Interviewer: An arginine on a loop of the target, the large ribosomal subunit protein bL17 from Dictyoglomus thermophilum, meets all three CDRs of the starting nanobody.

The target sequence is: MRHRKAYRKLSKPTPQRKALLKALLISLFKHGKIVTTLPRAKEVTRIAEKLLTIAKEDSVHHRRLVYAWLQDRELVRKVFVDIAPKYKDRNGGYTRILKLGMRRGDAAEQAVIELV

The nanobody starts as: EVQLVESGGGVVQPGGSLRLSCAASGFTSDNYDSYWYRQAAGIERELIASIMMSGATSYVKSVKGRFTISRDNSENTMYLQMNSLRAEDTGLYYCAKIVYLGDDDDDLIVNIEPYWGQGTLVTVSS

This is the structural model for those sequences.
């Protein structure tokens, strides 16, 4: 039974898992804060911080890199024009994770992700 | 209109006890979970205890058995009873509530409103 759980819980991105991460990133940049499971929050914040670092310098190449994740031209514009400029004098720390514990006794630990 | 106000912080000797209160006002929804966080100087704010709408409680390892979270719905007040206090418990203690405004998927919840108090200082002098 252990090897079946390992196969079903592999952390390497599959197409379905990458689609979930894209949806989480899209929602984070649209709403500024989201709740998801703690492992997903950690993974999403790593990607979000990289995208915001890229977005500090606005170029066609950088917009394409961010578009590959967000797949929404207006959201990419928001990231470059409205969000990333707030962080121009900061190196990292653009997001915050706040642990929420388990909402239910059998559920995975959850967390809030916020743009700072 | 919506407010959370912590009280009950102070200076206490190691091994002592304090009871923190979090008075809530202005909330129009009862669909929320409640939390205590603490922040020591130079450290990120950490979750220490939670009480769900259902009444289920949970604690982080460092406070389990010493701290008890509870609430009095008739007074819209949440409490943190802190016993056997240690120097490492020194910090600014925050209450928080996360209001859930919609029926989101557990994988991704976007319809939330977090609320924070101003914090109450607990100092355990050694």
């Amino acid at each position: 039974m252990r090897h079946r759980k390992a196969y079903r819980k592999l952390s390497k991105p599959t197409p379905q898992r990458k689609a979930l991460l894209k949806a989480l990133l899209i929602s984070l940049f649209k709403h500024g804060k989201i709740v998801t499971t703690l492992p997903r929050a950690k993974e999403v914040t790593r990607i979000a911080e990289k995208l915001l670092t890229i977005a500090k310098e606005d170029s066609v190449h950088h917009r394409r890199l961010v578009y590959a994740w967000l797949q929404d031209r207006e959201l990419v514009r928001k990231v470059f024009v409205d969000i990333a400029p707030k962080y121009k004098d900061r190196n990292g720390g653009y997001t915050r994770i706040l642990k929420l514990g388990m909402r239910r006794g059998d559920a995975a630990e959850q967390a809030v992700i916020e743009l700072v | 209109e919506v407010q959370l106000v912590e009280s009950g912080g102070g200076v206490v000797q190691p091994g002592g006890s304090l009871r923190l209160s979090c008075a809530a006002s202005g909330f129009t929804s009862d669909n929320y979970d409640s939390y205590w966080y603490r922040q020591a100087a130079g450290i990120e704010r950490e979750l220490i205890a939670s009480i769900m709408m259902s009444g289920a409680t949970s604690y982080v390892k460092s406070v389990k058995g010493r701290f008890t979270i509870s609430r009095d719905n008739s007074e819209n007040t949440m409490y943190l009873q802190m016993n056997s206090l240690r120097a490492e418990d020194t910090g600014l203690y925050y209450c928080a509530k996360i209001v859930y405004l919609g029926d989101d998927d557990d994988d991704l919840i976007v319809n939330i409103e977090p609320y924070w108090g101003q914090g109450t200082l607990v100092t355990v002098s050694s």

Numbering sequentially along each chain, how does the site look?

Designer: That arginine is target R103, met by binder D33, M52 and Y100. CDR3 also runs along the target strand from K33 to T36 and reaches nearby helices, while framework residues cover target L98 to L100. All structures and binding changes here are computed from modelled interfaces, and none is measured.

Interviewer: What does M52->W do in CDR2?

Designer: Predicted affinity is about unchanged. Methionine rests against target R103, whereas tryptophan also covers G101 and M102, and binder Y100 gains a hydrogen bond to that arginine. The added contact brings no clear benefit, so the starting design remains the baseline, our best so far.

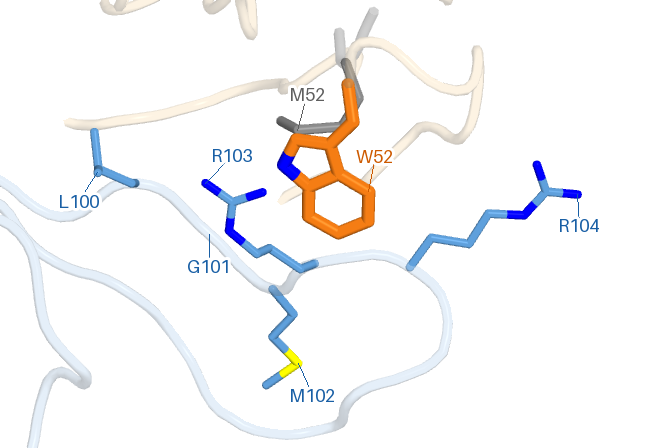
M52->W beside target L100 to R104, with the old side chain gray, the new one orange and target residues blue. The close-ups each come from a single predicted structure, whose polar contacts are dashed; only those that persist from model to model count as bonds in the text.

Interviewer: And reversing a CDR3 charge with D107->K?

Designer: That is a predicted loss. Aspartate forms a salt bridge with target R40 and a backbone hydrogen bond to T36, while the lysine variant cannot be placed reliably. Repulsion between lysine and arginine is a plausible cause.

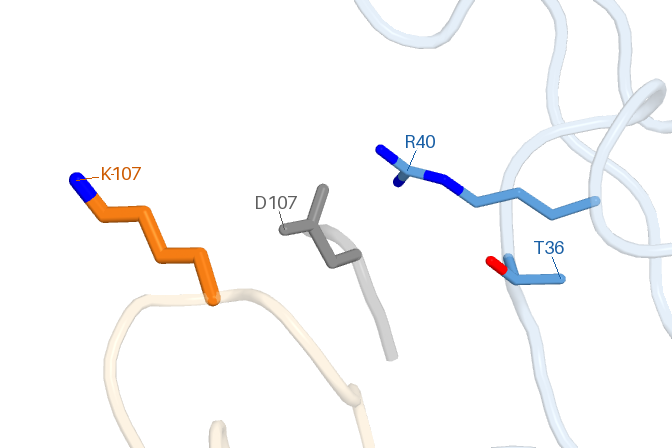
D107->K laid onto the baseline pose, with target T36 and R40.

Interviewer: How does A56->Y fare together with L108->I?

Designer: The pair scores far above the baseline, and both are carried forward. In CDR2, alanine has no stable partner, but tyrosine lies along target M102 to G105 and hydrogen-bonds to the G105 backbone. In CDR3, isoleucine keeps leucine's contacts with target L24 and I34, trading S27 for the nonpolar L20 and A23. Binder D106 loses its salt bridge to target R104. This variant alone cannot divide the credit.

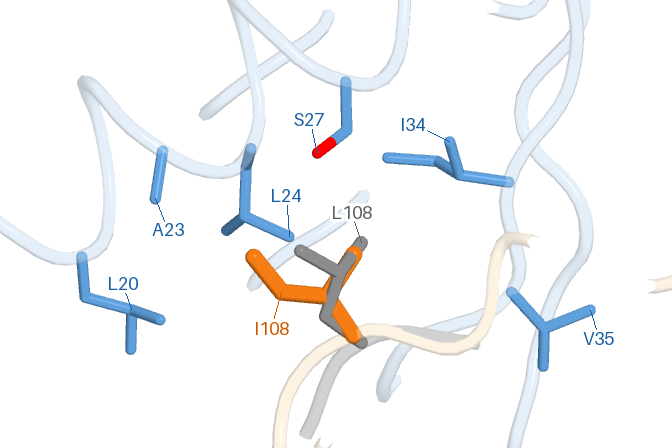
L108->I among target L20, A23, L24, S27, I34 and V35.

Interviewer: What about S54->E in CDR2?

Designer: Predicted affinity is much lower. Serine only grazes target R103, and the glutamate variant has no dependable pose. An acid might seem a natural partner for arginine, so the contacts don't explain this; perhaps the longer side chain lacks room.

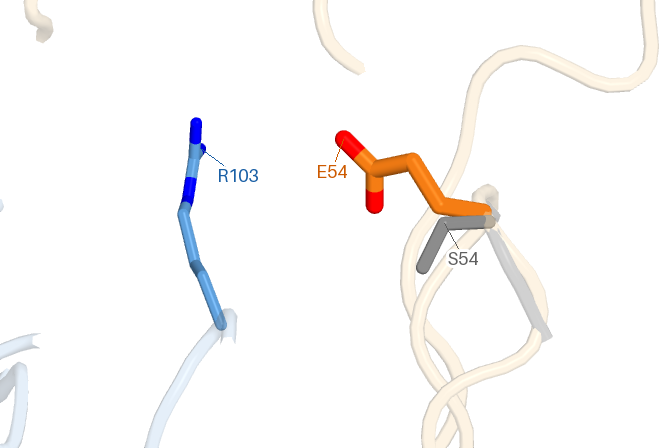
S54->E superimposed on the baseline pose, near target R103.

Interviewer: What happens with Y56->S?

Designer: It is expected to be a weaker binder. Serine makes no lasting contact, giving up tyrosine's cover of target M102 to G105 and its hydrogen bond. Both have a hydroxyl, but the ring apparently supplies the necessary reach and surface.

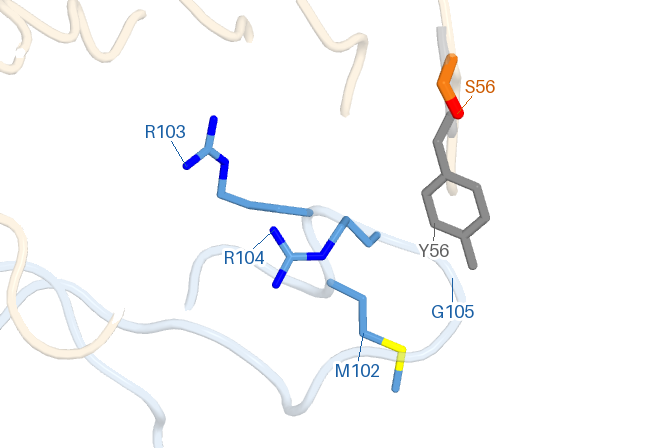
Y56->S beside target M102, R103, R104 and G105.

Interviewer: And Y56->R combined with Y100->H in CDR3?

Designer: They give a large predicted loss. The baseline tyrosines hydrogen-bond to target G105 and R103 respectively, and the variant has no trustworthy placement. Arginine may be repelled by target R103 and R104, and the shorter histidine may miss its partner, but the effects cannot be separated.

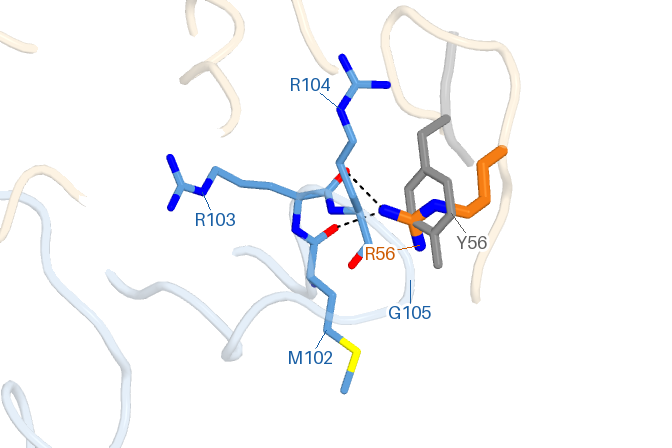
Y56->R with the target loop from M102 to G105.

Interviewer: How about Y100->W alone?

Designer: It scores far below the baseline. Tyrosine hydrogen-bonds to target R103, while with tryptophan the binding geometry is uncertain. Being aromatic seems insufficient here: the missing hydroxyl or the bulkier ring could be responsible.

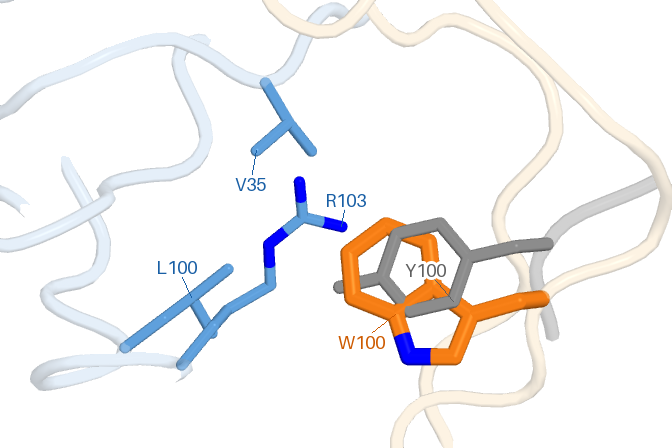
Y100->W near target V35, L100 and R103.

Interviewer: What comes of M53->R in CDR2?

Designer: A predicted gain, so R53 joins the baseline. Neither methionine nor arginine touches the target consistently, which leaves the improvement unexplained by contacts.

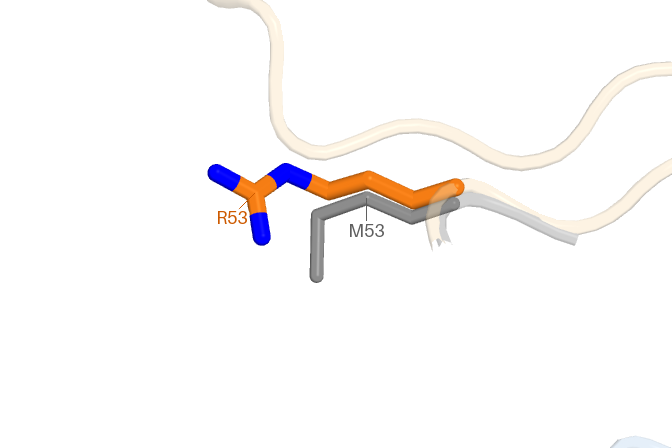
M53->R, with no target residue close enough to be drawn.

Interviewer: Suppose Y56->M is paired with V110->A in CDR3?

Designer: That variant is expected to be a much weaker binder. Methionine retains target R104 and G105 but loses M102, R103 and the hydrogen bond. Alanine still meets target H31 but, unlike valine, misses I34. Binder Y100 also loses its bond to target R103, and binder I108 its contact with target I34. Two patches thin out at once, and either could matter more.

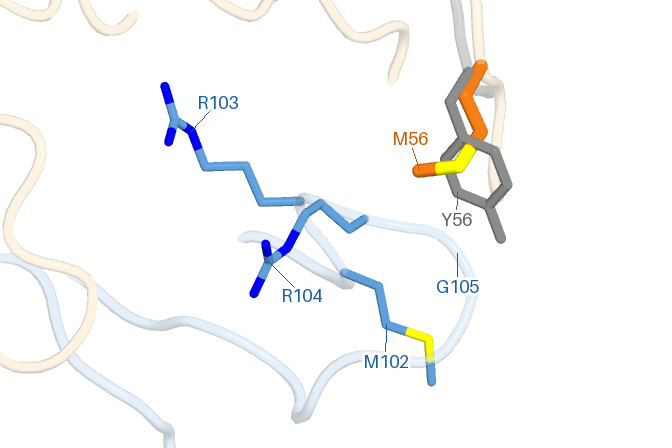
Y56->M alongside target M102, R103, R104 and G105.

Interviewer: Where does D107->L land?

Designer: It scores about level with the baseline, which keeps aspartate. Leucine preserves the backbone hydrogen bond to target T36 and gives up the salt bridge to R40. The bridge therefore looks dispensable, and lysine's trouble more likely comes from adding a positive charge than from removing a negative one.

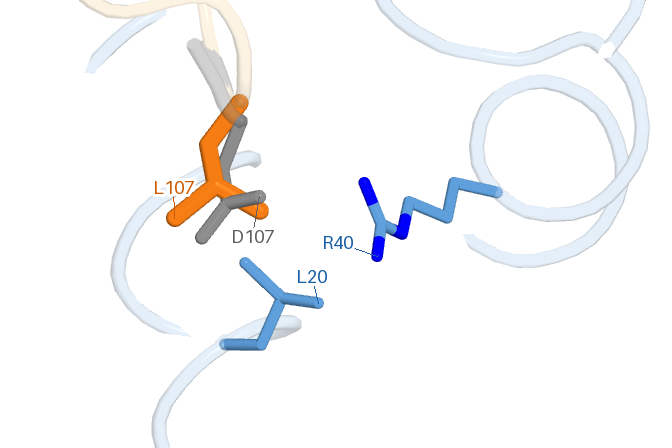
D107->L with target L20 and R40.

Interviewer: What about Y35->W in CDR1 with I112->D in CDR3?

Designer: Predicted affinity is far lower. In the baseline, tyrosine sits against target L100, and isoleucine against K33 and V35; the variant yields no reliable arrangement. Tryptophan might crowd its site, and aspartate would be costly to bury beside valine, but neither replacement can be singled out.

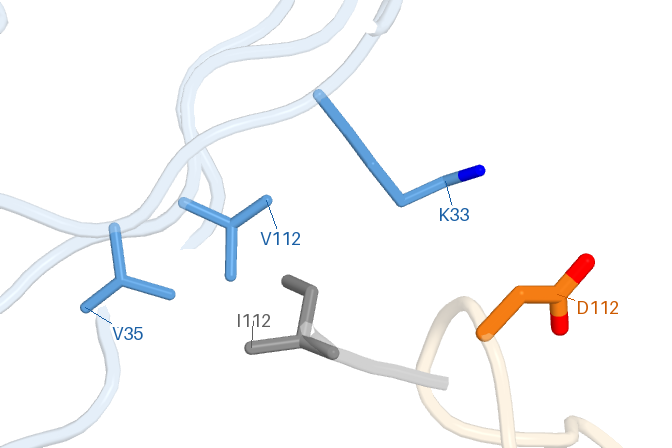
I112->D overlaid on the baseline pose, with target K33, V35 and V112.

Interviewer: And I98->L, at the base of CDR3?

Designer: There is essentially no predicted change, and isoleucine stays. Both isomers lean on target L100, which seems to accept either shape. Meanwhile, target I34 gains contact with binder I112 and loses it with binder I108.

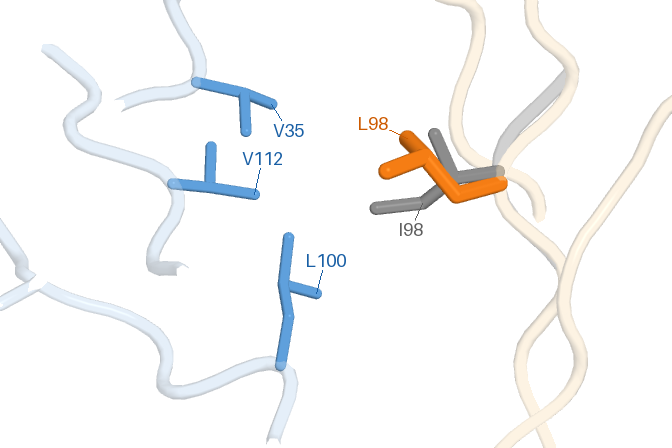
I98->L near target V35, L100 and V112.

Interviewer: What does the reversal I108->L do?

Designer: It scores below the baseline. Leucine returns to target S27 and abandons L20 and A23, keeping L24 and I34. This isolates a benefit from isoleucine, whose branch nearer the backbone probably fits the nonpolar face of the helix better.

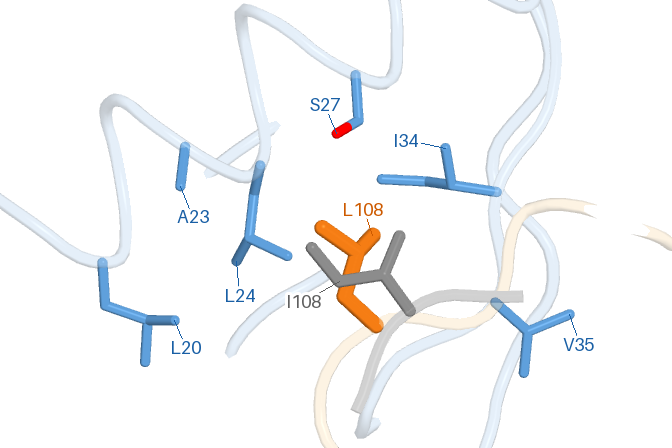
I108->L among target L20, A23, L24, S27, I34 and V35.

Interviewer: How do I109->G and V110->A fare together?

Designer: The predicted loss is large. Glycine keeps the main-chain hydrogen bond with target V35 but lacks isoleucine's side chain to nestle against it. Alanine holds target H31 and loses I34, which also parts from binder I108. Backbone pairing alone seems inadequate, though glycine's flexibility may contribute, and each replacement's share is unknown.

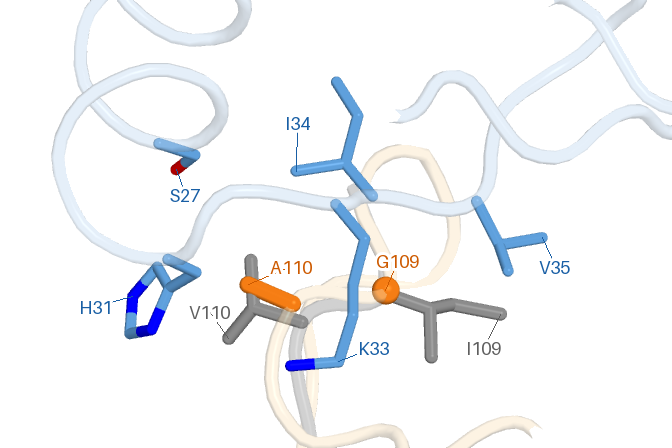
V110->A and I109->G beside target S27, H31, K33, I34 and V35.

Interviewer: And I108->M?

Designer: Predicted affinity is lower. Where isoleucine engages target L20, A23, L24 and I34, methionine keeps only L24. Taken with leucine, this suggests that shape matters here beyond being hydrophobic.

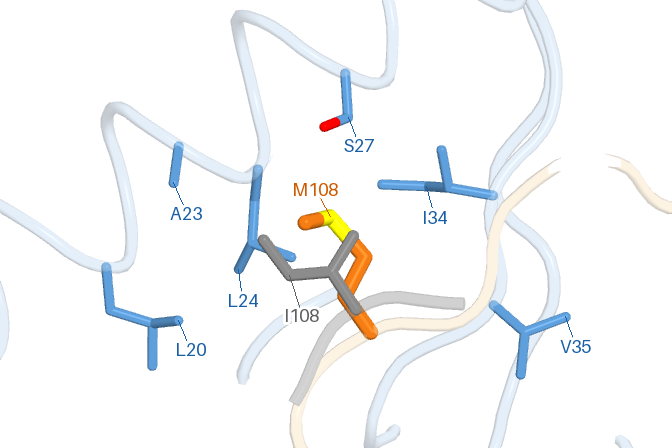
I108->M with target L20, A23, L24, S27, I34 and V35.

Interviewer: What follows from I112->S?

Designer: A much weaker binder is expected. Serine merely brushes target K33 and V35, which isoleucine covers, and binder I108 and V110 both lose target I34. A small polar residue probably leaves too much of this strand's nonpolar surface uncovered.

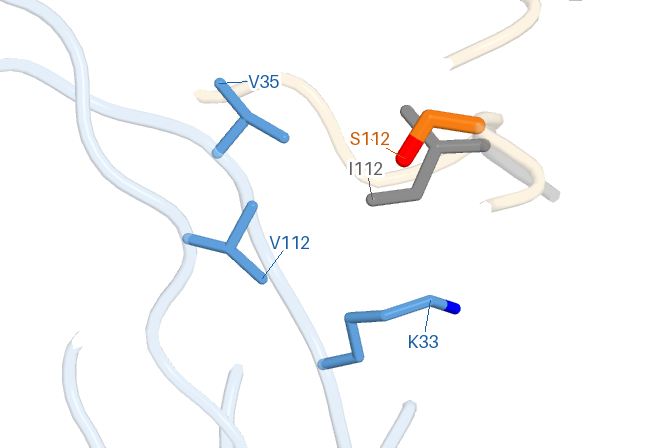
I112->S facing target K33, V35 and V112.

Interviewer: And from I112->F?

Designer: Predicted affinity is higher, and the variant becomes the baseline. Phenylalanine keeps target K33 and V35 and adds target I34 and V112. Binder Y100 loses its hydrogen bond to target R103, and binder V110 its contact with target I34, but the ring's wider coverage of the strands appears to outweigh that.

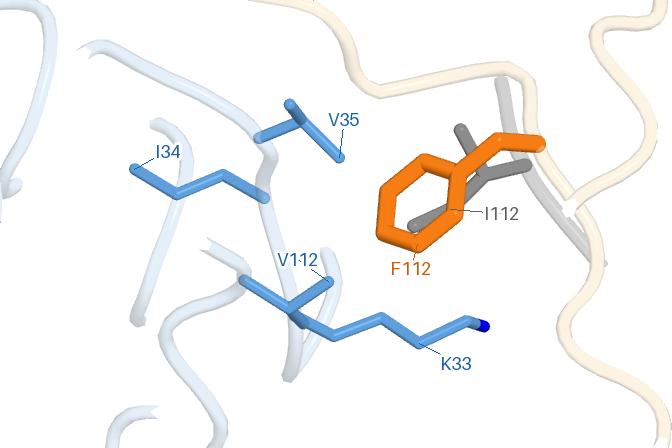
I112->F facing target K33, I34, V35 and V112.

Interviewer: Which design ranks highest overall?

Designer: The one carrying M53->R, A56->Y, L108->I and I112->F. It scores far above the start, with a confidently predicted interface.

Its sequence is: EVQLVESGGGVVQPGGSLRLSCAASGFTSDNYDSYWYRQAAGIERELIASIMRSGYTSYVKSVKGRFTISRDNSENTMYLQMNSLRAEDTGLYYCAKIVYLGDDDDDIIVNFEPYWGQGTLVTVSS

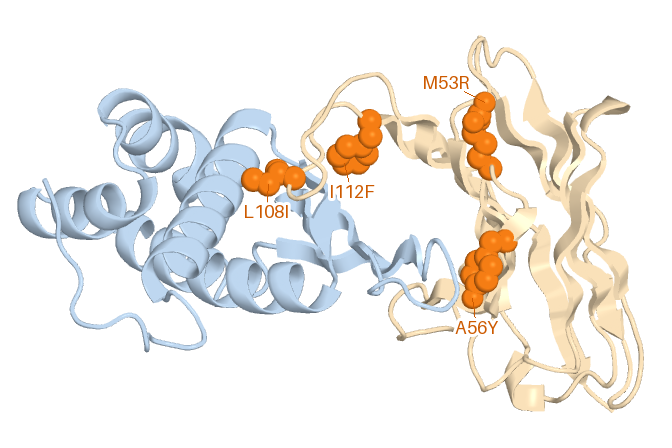
The whole final complex, with the target pale blue, the binder pale orange and side chains that differ from the start as orange spheres.

Interviewer: So what does this target want from a binder?

Designer: The predictions favor a well-fitted hydrophobic CDR3: isoleucine at 108 against the target helix bearing L20, A23 and L24, and phenylalanine at 112 across the strands. Between them, binder I109 and V110 supply nonpolar contact, while the backbones of binder 107 and 109 hydrogen-bond to target T36 and V35. In CDR2, tyrosine at 56 suits the target loop from M102 to G105. Binder Y35, Y37, L47, I98 and W116 cover target L98 to L100. Tyrosine at binder 100 and arginine at 53 are also favored, though the final contacts explain neither.

The predictions disfavor lysine at binder 107, glutamate at 54, tryptophan at 100, serine at 56 or 112, leucine or methionine at 108, and shrinking 109 and 110 together. Despite the site's arginines, they reward close nonpolar and aromatic fit more clearly than opposite charge.